Our target is an HTH cro/C1-type domain-containing protein, with this sequence: MKKGKMVKAQPMPDLNTEFSMETLGSAIRSKRTDRGWRIDDLAAKANLSRRTIMKIEKGDTNVTFTNVLILMDILGLSLRLIDLNLLVRSHNQITFQDENSVRSNEEGWYE

We start from an 89-residue helical minibinder: SIEIYKILIEETEREIREVKREIKRVEDEIERKIDELERVGGGKEAERIERAINALDYELDELWYDKRILKERLRRLKRRLRAALAAAQ

Structure prediction before any mutation:
Amino acid sequence: MKKGKMVKAQPMPDLNTEFSMETLGSAIRSKRTDRGWRIDDLAAKANLSRRTIMKIEKGDTNVTFTNVLILMDILGLSLRLIDLNLLVRSHNQITFQDENSVRSNEEGWYE
Amino acid sequence: SIEIYKILIEETEREIREVKREIKRVEDEIERKIDELERVGGGKEAERIERAINALDYELDELWYDKRILKERLRRLKRRLRAALAAAQ
């Protein structure tokens, strides 16, 4: 049934950018496909509908945050809060010399 | 040169739009199958529909991969164009 075809593994998106549901959805899809799981497999593990998984993976914002957290826990993803007002002030005071992680992702050598 | 990068960027943007349309087509077909599955409820008919959805899942994951690769190519081309423009100034 699920044997005979391999799920196409997807690269992890750049996680050092500003948060978006599109990036989160792509990360969830990357982790799921990296494990070889189909959407049906993840739905069963999370006890969620296929439709819910599809909406989250495409970055739909009309989703239940609880369901997002369930998927992240299963897949080994986490979120941290950043106070943008404090970050903006620190950023304005700090030079831009040390942004290596963002630069590495921008310099991706993929075709 | 600058003009070559502009041409390649436009071509890559076209390919991304094409993949986006295919993703939409497959997503819409999955939605139709899910609605059908809800109406059928169970049994052999439901199993047949579930297998069809699983096949579409494979296709969808292939399309998302294609889109990711194209987006990475586009980013690289835009970076090269910016560098070429800076060198010309």

The site combines a loop near the target's N-terminus, from K5 to P13, with a mostly helical surface where the hydrophobic I39 and M54 lie among arginines and lysines. The binder's first helix meets target R51 and M54, while its second reaches from target R50 to the loop. All structures and binding effects here are model predictions, and experiments might tell a different story. Each step makes one or two swaps in the current lead, initially the starting design, and is judged against it.

## Step 1: E31D+E62Y

E31D+E62Y is predicted to diminish binding. In the lead, E31 on the first helix forms a salt bridge with target R51, and E62 on the second grazes target K8. The variant cannot be placed reliably, so we cannot tell whether the shorter acid or the new ring is responsible.

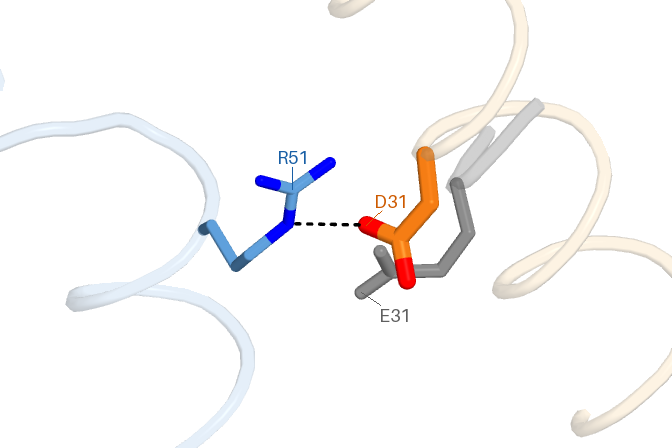
E31D beside target R51, with the old side chain gray, the new one orange and the target blue. The close-ups each come from a single predicted structure, whose polar contacts are dashed; the text goes by what most predictions agree on, which may be fewer bonds.

## Step 2: Y58H+W64F

With Y58H+W64F, predicted affinity decreases. On the binder's second helix, Y58 rests against target K5 and M6, and W64 against target R29 and K58. Smaller rings may cover these long side chains less well, though the variant's position is uncertain.

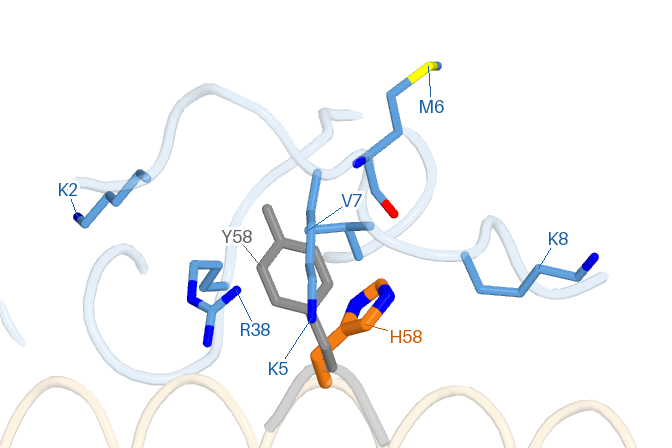
Y58H, laid onto the earlier design's pose, near target K5, M6 and R38.

## Step 3: Y58E

Y58E leaves predicted binding about the same. The binder gives up the ring's contact with target K5 and M6 and gains a salt bridge to target R38. The two plausibly offset each other, and we keep the tyrosine.

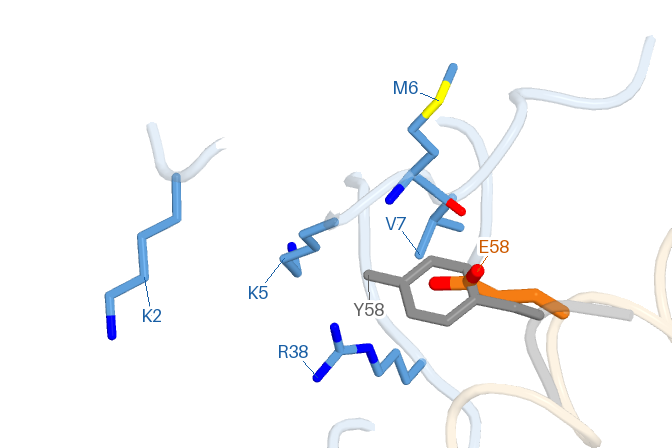
Y58E with target K5, M6, V7 and R38.

## Step 4: I53W

I53W gives a poorer predicted binder. The isoleucine, on the second helix, only brushes target R50. Tryptophan may be too bulky here, but there is no dependable bound structure to confirm that.

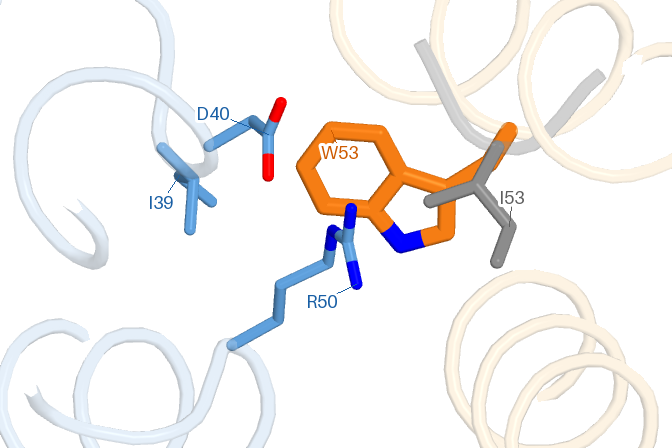
I53W near target I39, D40 and R50.

## Step 5: N54W+W64T

Next comes N54W+W64T, and predicted affinity decreases. Binder N54 originally lies against target R38, and W64 against target R29 and K58. Crowding at the first position or lost coverage at the second could be the cause; the new contacts are unresolved.

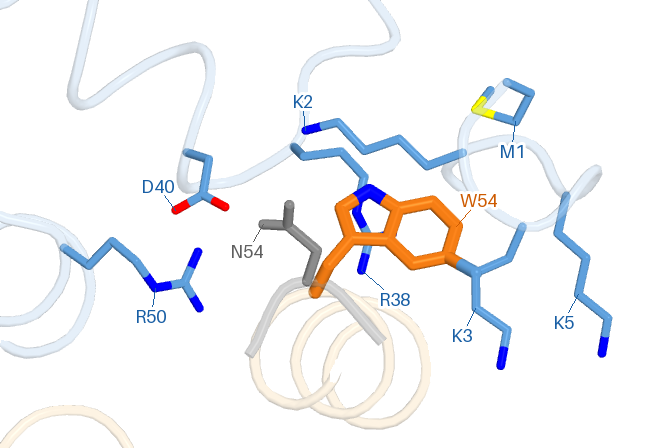
N54W with target residues including R38, D40 and R50.

## Step 6: D61I+R68I

D61I+R68I is a poorer predicted binder. On the second helix, D61 pairs with target R32 and makes a backbone hydrogen bond with target Q10, despite sitting near the target's negative E57. Binder R68 hydrogen-bonds to the backbone of target P11 and touches P13. Isoleucine side chains supply neither charge nor hydrogen bonds, which may be why no clear binding arrangement emerges.

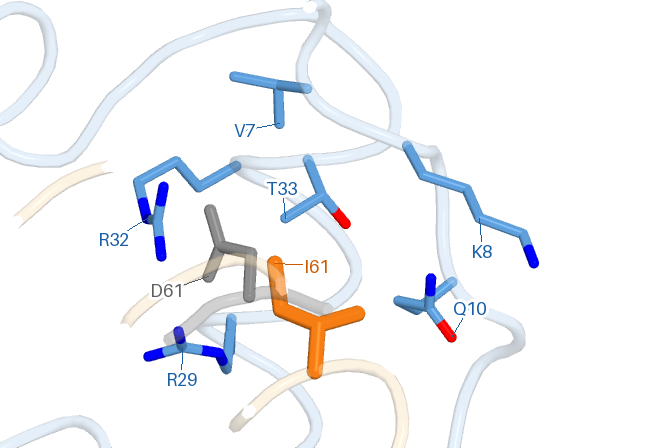
D61I among target V7, Q10, R32 and T33.

## Step 7: E62D+R76K

After E62D+R76K, predicted affinity is essentially unchanged. Binder D62 forms salt bridges with target K5 and K8, where glutamate only skimmed K8. Position 76 has no lasting contact either way. Exposed ion pairs often add little because water competes for the charges, which may apply here. Neither swap is kept.

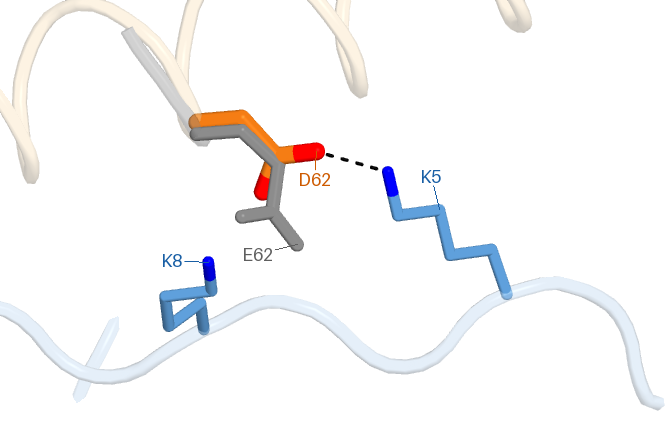
E62D beside target K5 and K8.

## Step 8: L60Y+R68F

L60Y+R68F is predicted to boost binding greatly. On the second helix, L60 has no consistent target partner, whereas Y60 reaches target I39 and M54. Binder F68 lies against target P11, replacing arginine's hydrogen bond to that residue's backbone. The binder also shifts: its Y65 gains a backbone hydrogen bond with target Q10, and its N54 leaves target R38.

Both rings plausibly help by covering nonpolar surface, but we cannot divide the credit. This variant becomes the current lead.

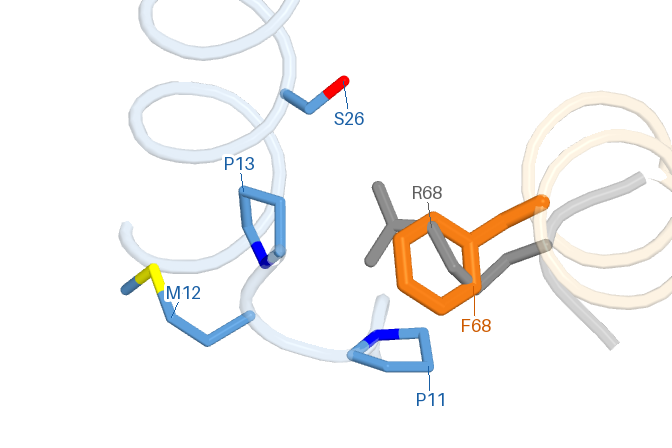
R68F with target P11, M12 and P13.

## Step 9: E27K+Y65E

With E27K+Y65E, predicted affinity decreases sharply. In the lead, E27 on the first helix touches target M54 and pairs with target K58, while Y65 covers target K8 and P11. One swap puts a positive charge near a lysine, and the other removes a ring from beside the loop. Either could explain why the variant finds no convincing fit.

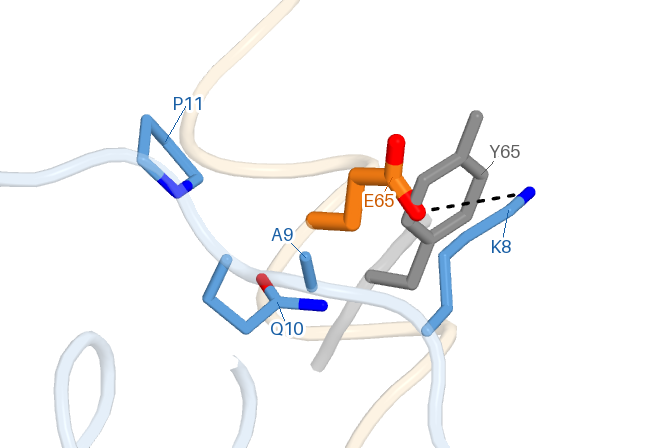
Y65E along the target loop from K8 to P11.

## Step 10: Y58D

Y58D is predicted to diminish binding. The lead's tyrosine contacts target K5, M6, V7 and R38; aspartate scarcely reaches M6 and R38. Glutamate was tolerated here in step 3, perhaps because its extra length allowed a compensating salt bridge, although that was before the binder shifted.

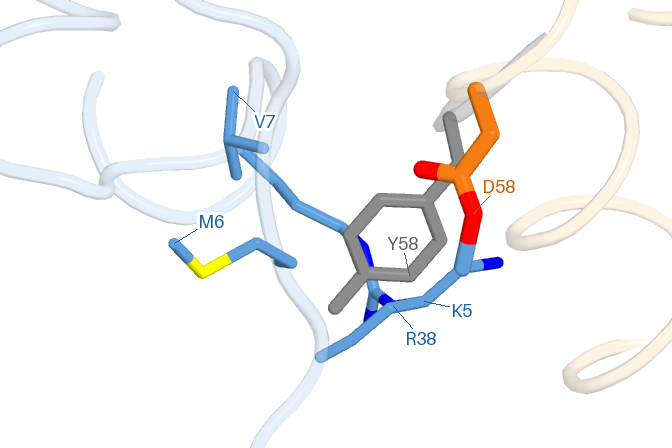
Y58D facing target K5, M6, V7 and R38.

## Step 11: I34E+W64E

I34E+W64E is a far poorer predicted binder, with no trustworthy placement. In the lead, I34 on the first helix lightly touches target R50, and W64 lies against target R29 and K58. Acids might seem natural partners for these basic residues, but arginine and lysine also have hydrocarbon stems, and losing contact with those may outweigh any added attraction.

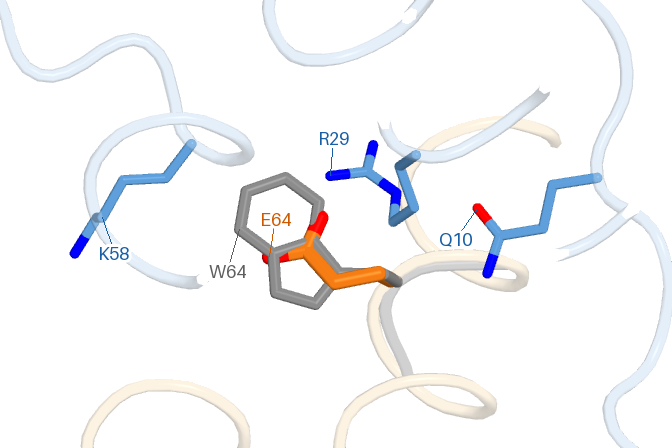
W64E near target Q10, R29 and K58.

## Step 12: E27Q+I53W

For E27Q+I53W, predicted affinity decreases steeply. Glutamine lacks the charge behind binder E27's salt bridge to target K58, and tryptophan again adds bulk near target R50. The new contacts are uncertain. Since I53W was unfavorable alone, we cannot say how much E27Q costs.

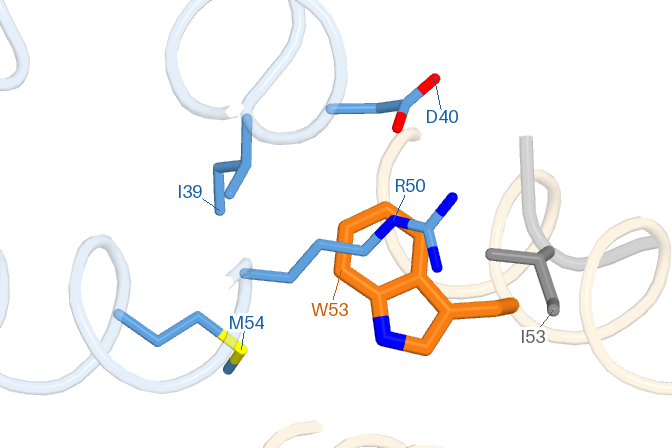
I53W among target I39, D40, R50 and M54.

## Step 13: D57E

D57E yields a far better predicted binder. On the second helix, aspartate pairs with target R50 but sits close to the like charge of target D40. Glutamate keeps the salt bridge, nestles against target I39 and D40, and hydrogen-bonds to their backbone. One extra methylene apparently brings the carboxylate within reach of the backbone NH groups.

The first helix gains too: binder E31 and I34 settle against target R51 and R50, respectively, and binder D35 pairs with R51. We carry D57E forward.

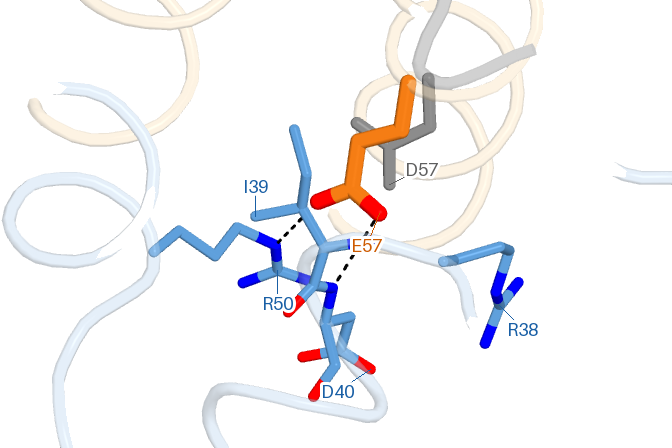
D57E with target R38, I39, D40 and R50.

## Step 14: E50M+E62I

E50M+E62I is predicted to diminish binding markedly. Binder E50, on the second helix, forms a salt bridge with target R50 despite the nearby target D40; methionine makes no lasting contact. Binder I62 touches target K8 just as glutamate did. Meanwhile, binder Y58 trades target K5 and R38 for K8. The lost salt bridge is a reasonable suspect, but it is not tested alone.

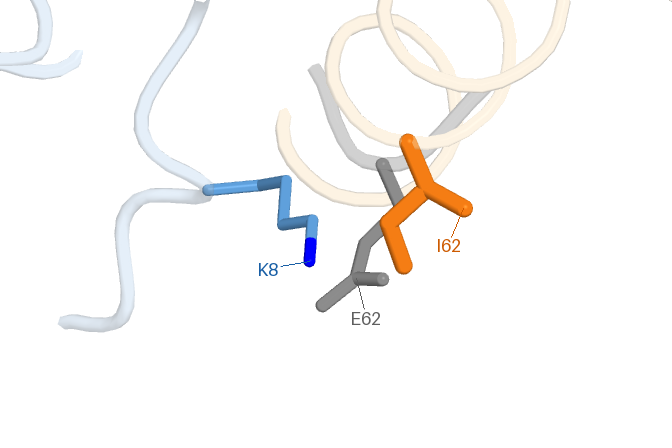
E62I next to target K8.

## Step 15: E31D+E62A

With E31D+E62A, predicted affinity increases. Binder D31 retains the salt bridge to target R51 and exchanges side-chain packing for a backbone hydrogen bond with it. Binder A62 only grazes target K8, and binder D61 gains contact with target T33. Both swaps enter the current lead.

Recall that E31D was part of an unfavorable pair in step 1. Its partner swap and the surrounding design both differ now, so its own effect remains open.

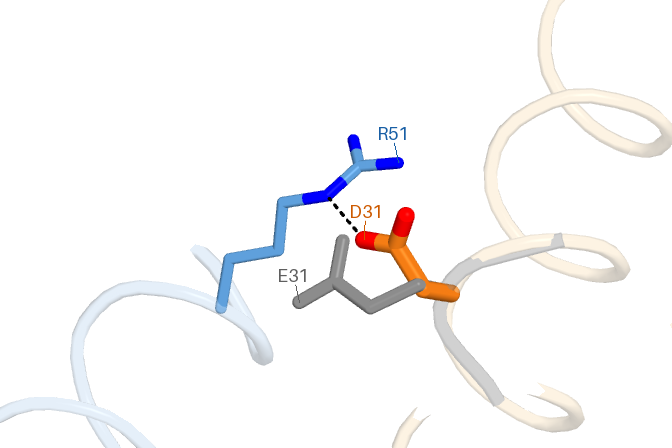
E31D alongside target R51.

## Step 16: E27K+F68R

E27K+F68R makes a much poorer predicted binder, whose position on the target is unclear. The lead's F68 now spans target Q10, P11, M12 and P13, and its E27 pairs with target K58. Restoring arginine removes that ring, while lysine probably turns attraction to K58 into repulsion.

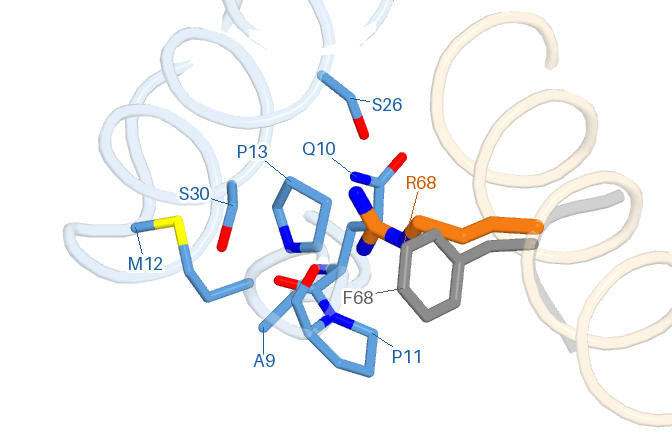
F68R, laid onto the earlier design's pose, near target Q10, P11, M12 and P13.

## Step 17: F68L

With F68L alone, predicted affinity decreases greatly. Of the target stretch from Q10 to P13, leucine holds only P11. Elsewhere, binder E57 loses its hydrogen bond to target I39 and its packing against D40, and binder D61 leaves target T33. New contacts from binder D61 and Y65 to target Q10 do not compensate. Hydrophobicity alone seems insufficient here; the broad, flat ring probably matters.

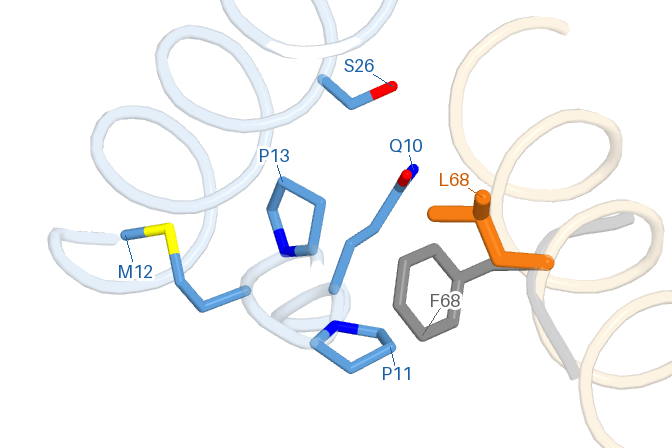
F68L beside the target loop from Q10 to P13.

## Step 18: D61Y+F68Q

D61Y+F68Q is predicted to diminish binding severely. Tyrosine cannot reproduce binder D61's salt bridge to target R32 and may crowd target V7 and T33. Glutamine removes the ring lying along the target's prolines. With no reliable structure for the variant, both explanations remain inferences.

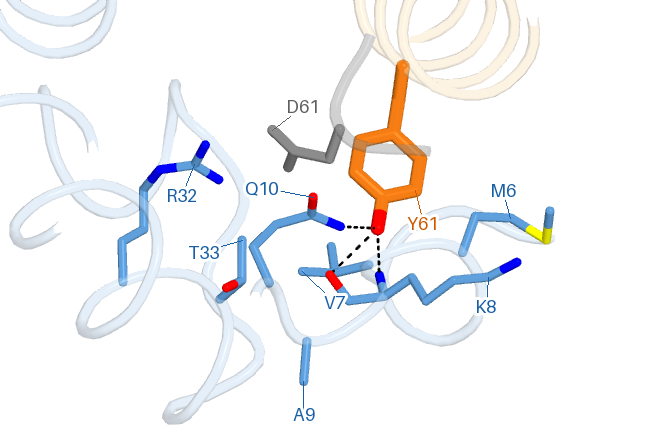
D61Y among target V7, Q10, R32 and T33.

## What this target wants

The best design in the series is a far better predicted binder than the start and carries E31D+D57E+L60Y+E62A+R68F: SIEIYKILIEETEREIREVKREIKRVEDEIDRKIDELERVGGGKEAERIERAINALEYEYDALWYDKFILKERLRRLKRRLRAALAAAQ

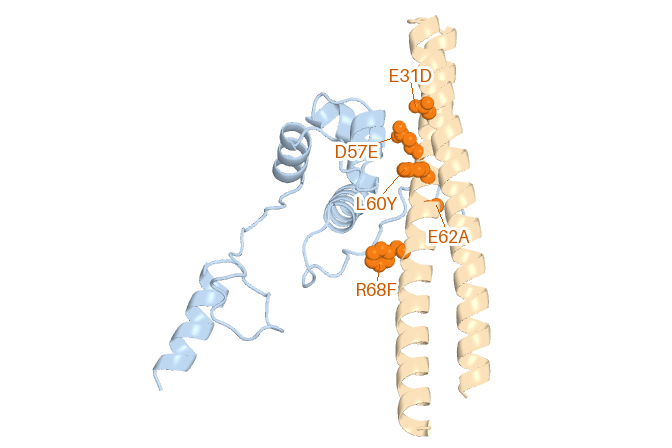
The whole final complex, with the target pale blue, the binder pale orange and side chains that differ from the start as orange spheres.

The predictions favor acids positioned to meet the target's basic side chains. In the confidently modelled final complex, binder D31, D35 and E38 pair with target R51, binder E27 with target K58, binder E50 with target R50, and binder D61 with target R32. The clearest case is binder position 57, where glutamate is much preferred to aspartate: it engages target R38 and R50 while reaching the backbone of I39 and D40.

They also favor aromatic rings along the second helix. Binder Y58, Y65 and F68 line the target's N-terminal loop, Y60 covers target I39 and M54, and W64 rests on target R29 and K58. Single swaps support the ring at 68 and, less firmly, at 58; the others change only in pairs. Binder I30, I34 and I53 add nonpolar contact around target M54, R50 and R51, while position 62 can be as small as alanine.

The predictions argue against tryptophan at binder position 53, aspartate at 58 and leucine at 68. Paired swaps also caution against removing the acids at 27, 50 and 61, or shrinking the side chains at 64 and 65. Positive as this site is, simply adding negative charge is not favored: the preferred binder has acids of suitable reach and keeps its broad rings against the target.